The target was the molybdopterin synthase sulfur carrier subunit from the TACK group.

Target sequence: MTKVKVLVFVSLRDKVGWSQKEVMVDGDKIRDLLKSIKSVDGRSLYEIVTENGKLRPNFLILLNGREISFLNGLNTKIKDGDTISIFPPAGGG

Starting nanobody, numbered sequentially along the chain: QVQLVESGGGLVQAGGSLRLSCAASGSIFRIYVNGWYRQAPGKQRELVAVITRGGRAFYADSVEGRSTISSDNAKNTVYLQLSSLKPEDTAVYYCNAHVEYLTPSGKKYTYWGQGTQVTVSS

Co-folded model of the target and the binder:
Amino acid sequence: MTKVKVLVFVSLRDKVGWSQKEVMVDGDKIRDLLKSIKSVDGRSLYEIVTENGKLRPNFLILLNGREISFLNGLNTKIKDGDTISIFPPAGGG
Amino acid sequence: QVQLVESGGGLVQAGGSLRLSCAASGSIFRIYVNGWYRQAPGKQRELVAVITRGGRAFYADSVEGRSTISSDNAKNTVYLQLSSLKPEDTAVYYCNAHVEYLTPSGKKYTYWGQGTQVTVSS
């Protein structure tokens, strides 16, 4: 179990019901974190932000201020005390 | 090698405003994402605001409504306007940039500035 702080922005706040939360993750990757977060309708955040195992276009995920596509993408490792920020695509929708 | 230089920090009374700047210089590159972060004594560095190359801005709850992040892509400079400042905003403010070099290898790096002190007195 990995304990991290997660911030979500704009439309994602409505989908998960919070803006910031400490999350216990079963696993040590961004992918595992996304699967550990449940939306208000029961889907995991993973199902919302990915398609065919890849992050949907224009979603942005930062690990301690570093964008994950500059790291190992969804396979980027996380550790206790990390902060993850998740941003949706264009706010018009 | 990209270098980031922050400026615009200083001492300001509560209720006041400051504009922070972060200029990127170096080889031929493109910035995808800029961020402003802050760290108060004894606390972890926290996100303040993020802006994408397309101009989409995002703000932490603590500064939403009191801050504006903007960019001048021609100058490779990002700004953070802080207003209605509170003593709780006292911190060292850091910028970062997610950079892709415009070379055949297209290497990607994240750079951090050295920080600028903002002090808000009551």
């Amino acid at each position: 179990m990995t304990k991290v702080k997660v911030l979500v922005f704009v439309s994602l706040r409505d989908k998960v019901g919070w803006s910031q939360k400490e999350v216990m993750v079963d696993g040590d990757k961004i992918r595992d974190l996304l699967k550990s977060i449940k939306s208000v309708d029961g889907r995991s955040l993973y199902e919302i932000v990915t398609e065919n195992g890849k992050l949907r276009p224009n979603f942005l995920i930062l690990l301690n201020g570093r964008e994950i596509s500059f790291l190992n993408g969804l396979n980027t490792k996380i550790k206790d005390g990390d902060t993850i920020s998740i941003f949706p695509p264009a706010g018009g929708g | 090698q990209v270098q980031l230089v922050e400026s615009g920090g200083g001492l300001v009374q509560a209720g006041g405003s400051l504009r922070l700047s972060c200029a990127a210089s170096g080889s031929i590159f493109r910035i995808y994402v800029n961020g402003w972060y802050r760290q108060a004594p004894g606390k972890q560095r926290e996100l303040v605001a993020v802006i994408t190359r397309g101009g989409r801005a995002f703000y932490a709850d603590s500064v939403e409504g009191r801050s504006t992040i903007s960019s001048d892509n021609a100058k490779n400079t990002v700004y953070l306007q802080l207003s209605s400042l509170k003593p709780e905003d006292t911190a060292v403010y850091y910028c970062n940039a997610h950079v892709e070099y415009l070379t055949p290898s297209g290497k990607k790096y994240t750079y951090w500035g050295q920080g600028t002190q903002v002090t808000v007195s009551s």

All structures and binding outcomes here are computed predictions, not measurements.

## Candidate 1: F58W

The binder's F58, in CDR2, rested against target F9, V10 and F87. After F58W, the binder was predicted to show a large loss in affinity, so the starting sequence remained the working design.

The tryptophan kept target F9 and F87 but traded V10 for L60. Both residues are aromatic, so this hydrophobic patch probably had demands on size and shape as well.

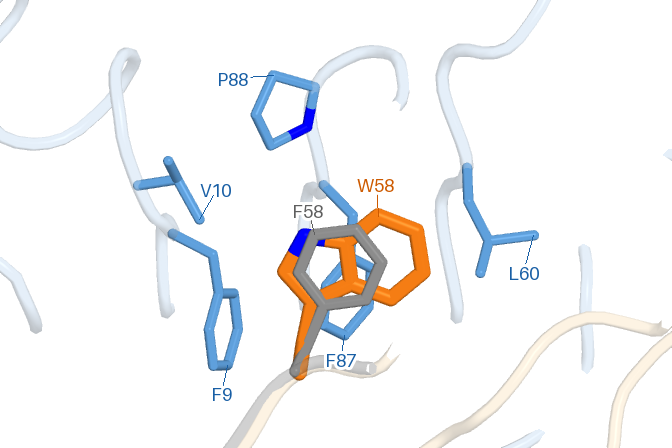
F58W beside target F9, V10, L60 and F87, with the old side chain gray, the new one orange and target residues blue. In every panel, a dashed line is a polar contact in that particular model; the text follows the consensus of the predictions, so the two can differ.

## Candidate 2: N96L

In CDR3, the binder's N96 hydrogen-bonded to the backbone of target G65. In the model, N96L seemed to hurt binding badly, and it was dropped.

The candidate could not be placed reliably on the target. Leucine is nonpolar and somewhat bulkier, and this spot beside the target's backbone may have needed a small polar residue.

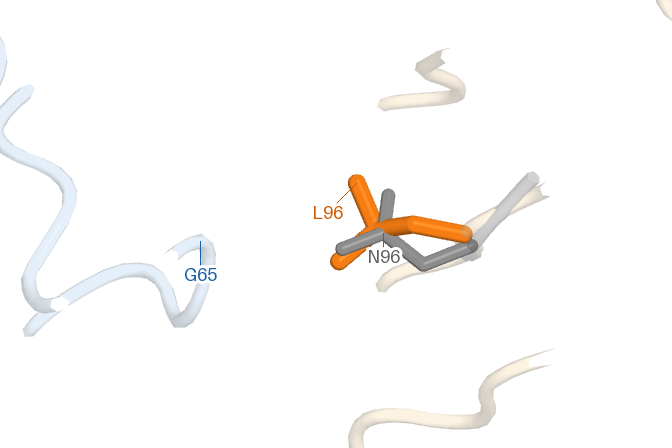
N96L beside target G65.

## Candidate 3: Y32R

The binder's Y32, in CDR1, lay against target F70. Of the working design and the Y32R candidate, the better predicted binder was the candidate, which became the working design.

R32 kept the contact with target F70 and added a salt bridge to E67, while binder F58 reached target P88. Arginine likely suited the site because its long stem can lie along a ring while its charged tip meets an acid.

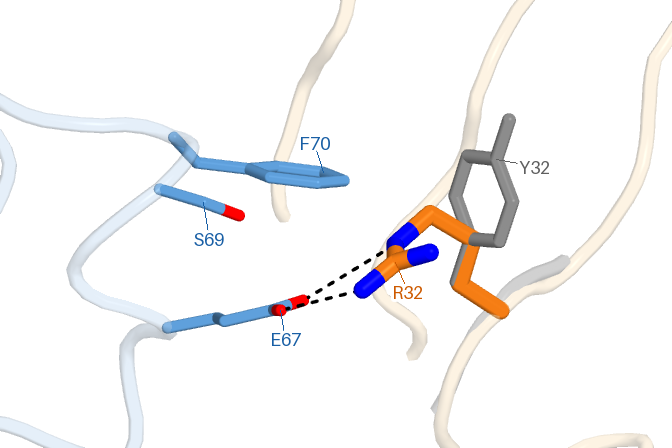
Y32R with target E67, S69 and F70.

## Candidate 4: N34S+R56D+Y109E

The binder's R56, in CDR2, hydrogen-bonded to the backbone of target N58 and P88 and touched P89 and A90. Binder N34, in CDR1, had no steady partner, and Y109, in CDR3, only grazed target F70. What N34S+R56D+Y109E did to predicted binding was strengthen it, and all three swaps were carried forward.

D56 retained only target A90, binder F58 lost target P88, and S34 and E109 stayed as peripheral as their predecessors. The contacts did not explain the gain, and no single swap could be credited.

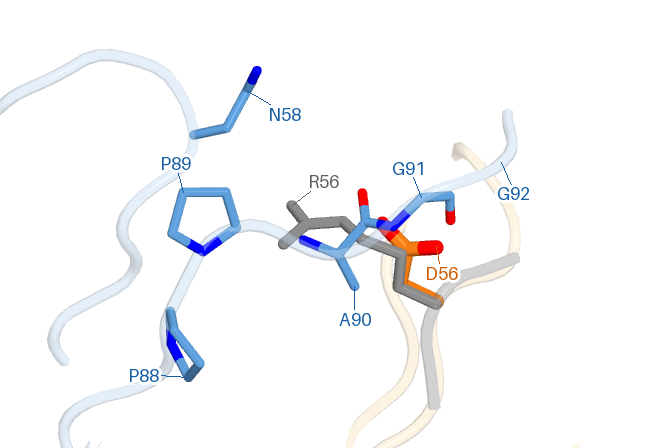
R56D with target N58, P88, P89 and A90.

## Candidate 5: F58W

In the updated working design, binder F58 still sat on target F9, V10 and F87. After F58W, this binder was expected to show a steep loss in affinity, and phenylalanine stayed.

The binder shifted, with W58 touching target L7 and F9 and hydrogen-bonding to Q20. Other contacts formed, but binder D61 lost its salt bridge to target R13 and its hydrogen bond to S19, and binder D56 left target A90. The larger ring apparently fitted poorly in the original seat.

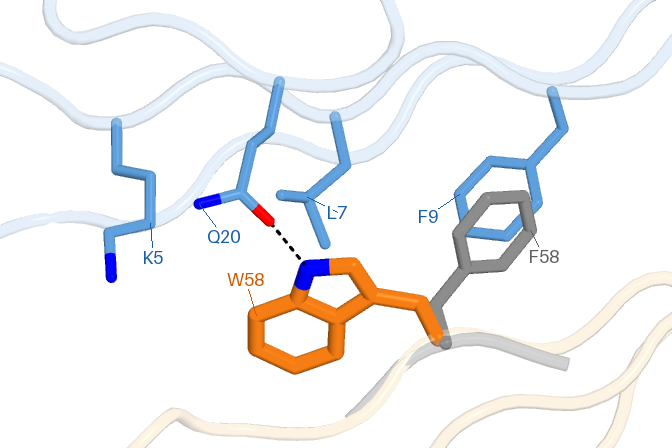
F58W with target L7, F9 and Q20, the old binder laid onto the new pose.

## Candidate 6: V33R+G54S+D56G

The binder's V33, in CDR1, touched target L60. In CDR2, G54 had no lasting contact and D56 met target A90. V33R+G54S+D56G seemed to hurt modelled binding severely, and none of it was kept.

R33 still touched target L60 and formed a salt bridge with E67, while S54 stayed free and G56 scarcely reached target A90. A long charged residue beside a leucine was a plausible cost, though this candidate alone could not separate the swaps.

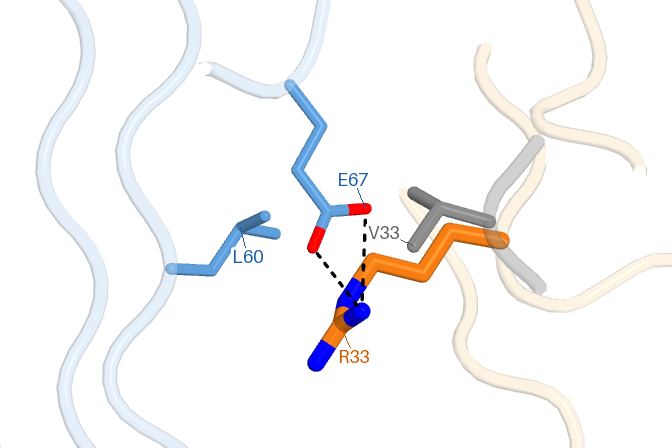
V33R with target L60 and E67.

## Candidate 7: F58T

This swap put a small polar residue in place of the binder's ring on target F9, V10 and F87. Between the working design and the F58T candidate, the better predicted binder was by far the working design, which stood.

The pose moved, leaving T58 against target L7 and F9. Again binder D61 lost target R13 and S19, and binder D56 lost target A90. With both larger and smaller replacements faring poorly, phenylalanine's particular fit probably helped set the binder's position.

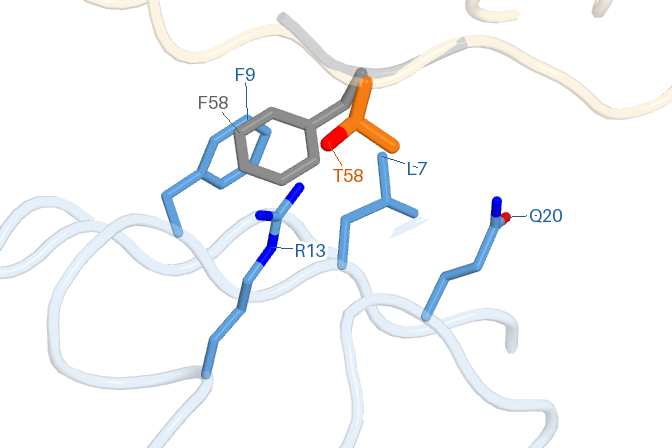
F58T with target L7, F9, R13 and Q20, the old binder laid onto the new pose.

## Candidate 8: V33R

Here the binder's V33, next to target L60, was changed alone. What V33R did to computed binding was weaken it greatly, so valine stayed.

R33 again touched target L60 and E67 and formed a salt bridge with the latter. This swap was therefore enough for a large loss despite its added contacts. Perhaps the arginine was crowded, or competed with binder R32, which already paired with target E67.

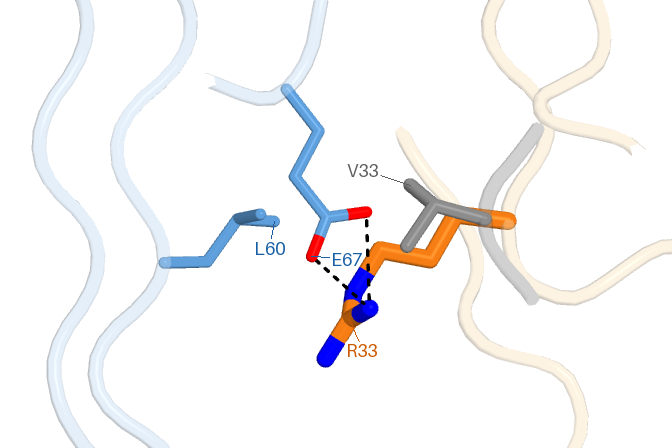
V33R beside target L60 and E67.

## Candidate 9: V50L+T52W+H98R

In the binder's CDR2, V50 touched target F87 and T52 had no steady partner. H98, in CDR3, hydrogen-bonded to the backbone of target G65 and E67 and nestled against R66, E67 and F70. After V50L+T52W+H98R, predicted affinity fell far below that of the working design, which was retained.

No dependable pose emerged. Every swap added bulk, so crowding was a reasonable guess, but the blame could not be assigned.

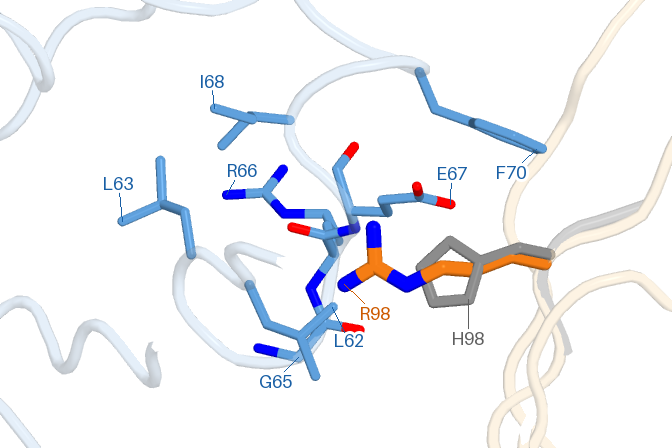
H98R with target G65, R66, E67 and F70, the candidate laid onto the earlier design's pose.

## Candidate 10: N96H

The binder's N96 still hydrogen-bonded to the backbone of target G65. By the prediction, N96H seemed to hurt binding a great deal, and it was set aside.

H96 preserved that bond and pressed against target G65 and R66. Binder T110 gained target F70, but framework W112 lost target G65. Keeping the hydrogen bond was not enough, which suggested that the ring was too large here.

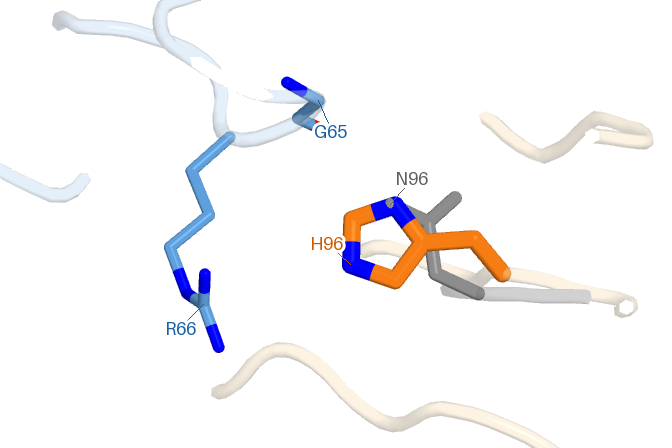
N96H with target G65 and R66.

## Candidate 11: F58M+Y59F+H98R

Binder F58 covered target F9, V10 and F87, and its neighbour Y59 brushed target F9 and R13. Binder H98 held the target's G65 to E67 stretch and F70. Of the two, the working design and the F58M+Y59F+H98R candidate, the working design was predicted to bind much better, and it stayed.

The model settled on no trustworthy arrangement. Losing the ring at binder position 58 or bringing an arginine near target R66 could each have contributed.

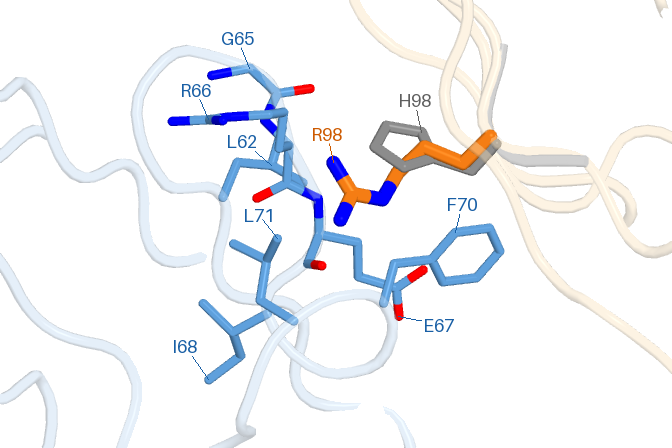
H98R near target G65, R66, E67 and F70, the candidate overlaid on the earlier design's pose.

## Candidate 12: H98N+Y101L+T110L

All three swaps lay in the binder's CDR3. H98 bonded to the backbone of target G65 and E67, Y101 had no steady contact, and T110 skimmed target R66 and F70. The predicted effect of H98N+Y101L+T110L was to strengthen binding, and this became the working design.

N98 preserved histidine's hydrogen bonds and packing, L110 settled against target G65 and R66, and L101 stayed free. Binder V33 gained target E67, and the backbone of binder Y59 bonded to target R13. Meanwhile, binder Y37, N96 and W112 lost their hold on target G65. A compact polar residue at 98 with leucine nearby may have fitted this loop better, though no swap was tested alone.

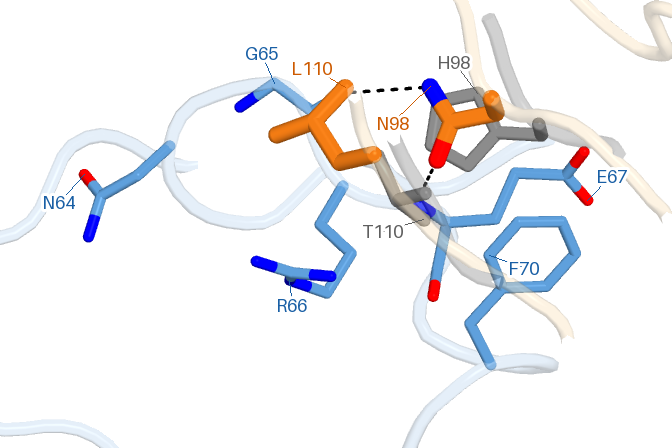
H98N+T110L with target G65, R66, E67 and F70.

## Candidate 13: D56F+Y59W+K108I

On the binder, D56 touched target A90, the Y59 backbone bonded to target R13, and K108, in CDR3, lay against target F70. After D56F+Y59W+K108I, the binder showed a large loss in computed affinity, and the swaps were discarded.

F56 moved to target G91, W59 kept its bond and reached target G93, and I108 stayed on target F70. Binder E109 gained a salt bridge to target R66, but binder N98 lost its packing with target R66 and F70, as R32 did with target E67. That loosening may have outweighed the additions.

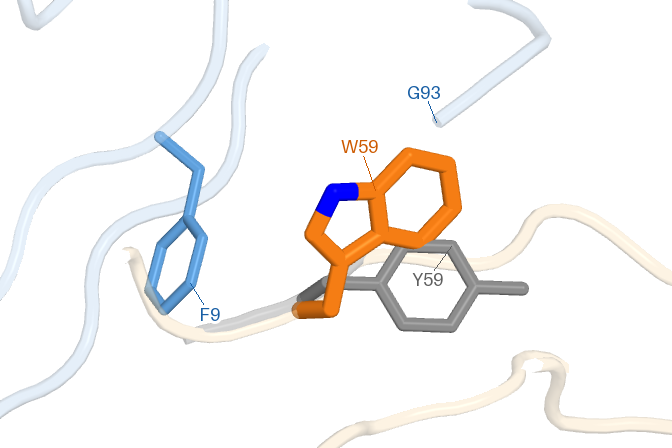
Y59W with target F9 and G93.

## Candidate 14: F58Y+N98Q+L110Y

Binder F58 occupied the patch around target F9, N98 bonded to the backbone of target G65 and E67, and L110 covered target G65 and R66. F58Y+N98Q+L110Y seemed to hurt predicted binding sharply and was not kept.

Y58 and Q98 retained their predecessors' contacts, and Y58 added a hydrogen bond to the backbone of target P88. Y110 lost target G65, which binder Y37 regained, and binder V33 lost target E67. These modest changes did not explain so large a drop.

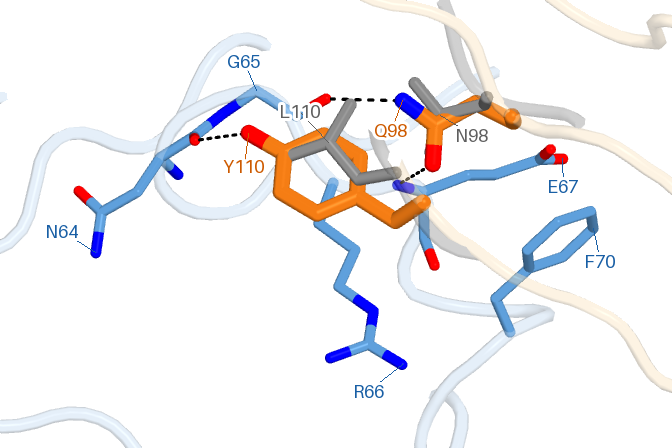
N98Q+L110Y with target G65, R66, E67 and F70.

## Candidate 15: N96D

By now the binder's N96 only grazed target G65. Of the working design and the N96D candidate, neither was clearly the better predicted binder, so asparagine stayed.

D96 made the same faint contact. Aspartate is polar and close to asparagine in size, which probably explained its tolerance. Leucine and histidine, however, had been tried in earlier designs where this position was more engaged.

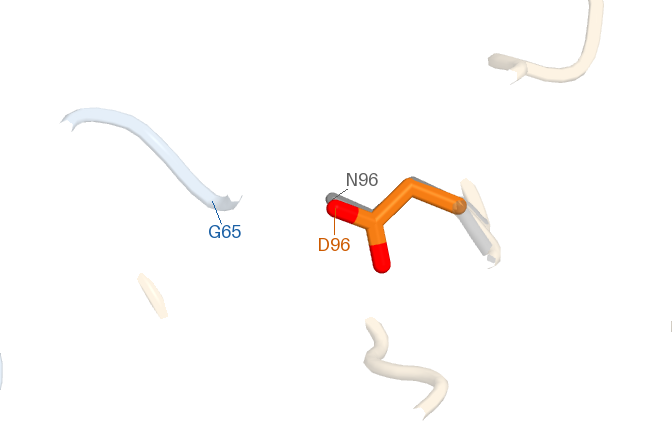
N96D beside target G65.

## Candidate 16: R32N+T52A+N98F

Binder R32 paired with target E67 and leaned on F70, T52 brushed target L60, and N98 bonded to the backbone of target G65 and E67. What R32N+T52A+N98F did to modelled binding was weaken it drastically, leaving the working design unchanged.

There was no reliable pose to inspect. Asparagine cannot form a salt bridge, and phenylalanine lacks a polar side-chain group, so either swap could have undermined the hold around target E67.

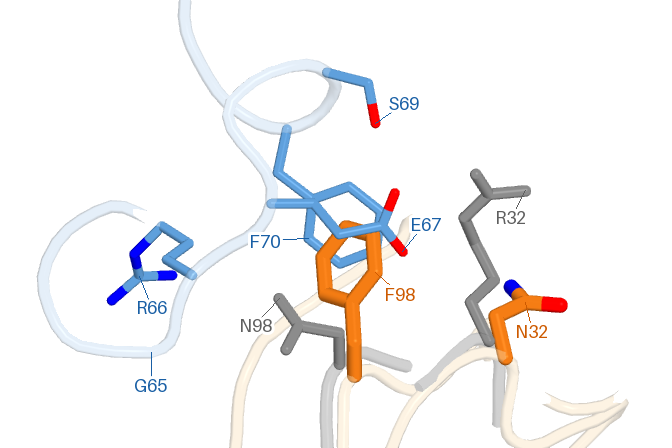
R32N+N98F with target G65, R66, E67 and F70, the candidate laid onto the earlier design's pose.

## Candidate 17: R32K+N98K+L110K

Together, binder R32, N98 and L110 contacted target G65, R66, E67 and F70. After R32K+N98K+L110K, affinity was predicted to be far lower, and the working design was kept.

The binder's placement was again uncertain. The lysines added positive charge near target R66 and replaced a compact amide and a hydrophobic contact, any of which might have been costly.

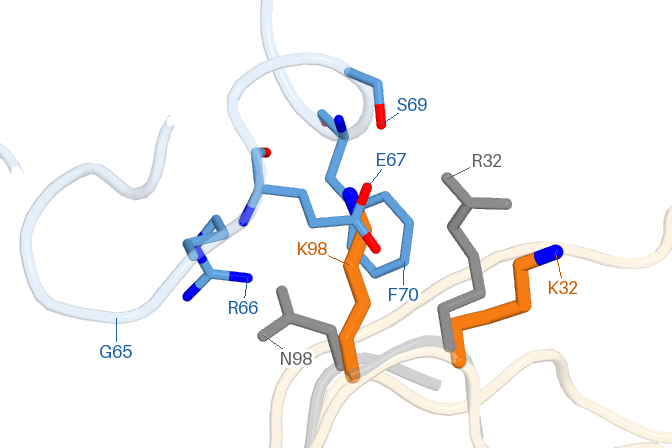
R32K+N98K with target G65, R66, E67 and F70, the candidate overlaid on the earlier design's pose.

## What the predictions favored

The best design overall was candidate 12, carrying Y32R+N34S+R56D+H98N+Y101L+Y109E+T110L. It was predicted to bind far better than the start, with a confidently modelled interface.

Final sequence: QVQLVESGGGLVQAGGSLRLSCAASGSIFRIRVSGWYRQAPGKQRELVAVITRGGDAFYADSVEGRSTISSDNAKNTVYLQLSSLKPEDTAVYYCNANVELLTPSGKKELYWGQGTQVTVSS

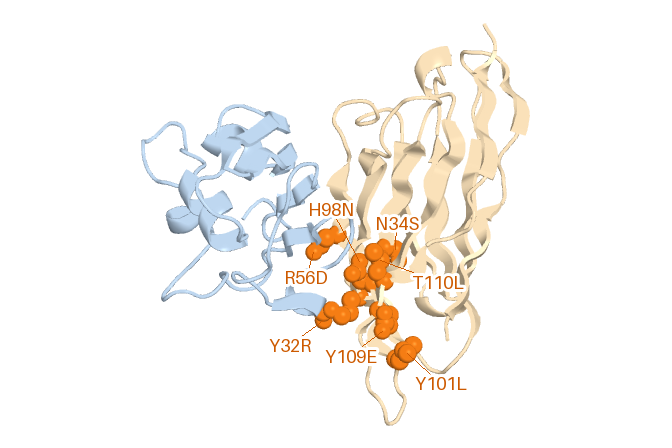
The whole final complex, with the target pale blue, the binder pale orange and side chains that differ from the start as orange spheres.

At the target's hydrophobic patch of F9, V10 and F87, the predictions favored phenylalanine at binder position 58, flanked by L47 and V50. Beside it, binder D61 and E64 formed salt bridges with target R13, and D61 also bonded to target S19.

Around target G65 to F70, they favored arginine at binder position 32, reaching both target E67 and F70, the only improvement traced to a single swap. Binder position 98 did best with a compact hydrogen-bonding residue facing the target's backbone, accompanied by leucine at 110 against target G65 and R66, and by K108 against target F70. Valine suited binder position 33, and a small polar residue suited 96.

The swaps to avoid, by these predictions, were tryptophan or threonine at binder position 58, arginine at 33, and leucine or histidine at 96. Longer or bulkier residues at 98 also fared poorly, though always alongside other swaps. Overall, the predictions favored side chains of fitting size and chemistry over those that merely added contacts.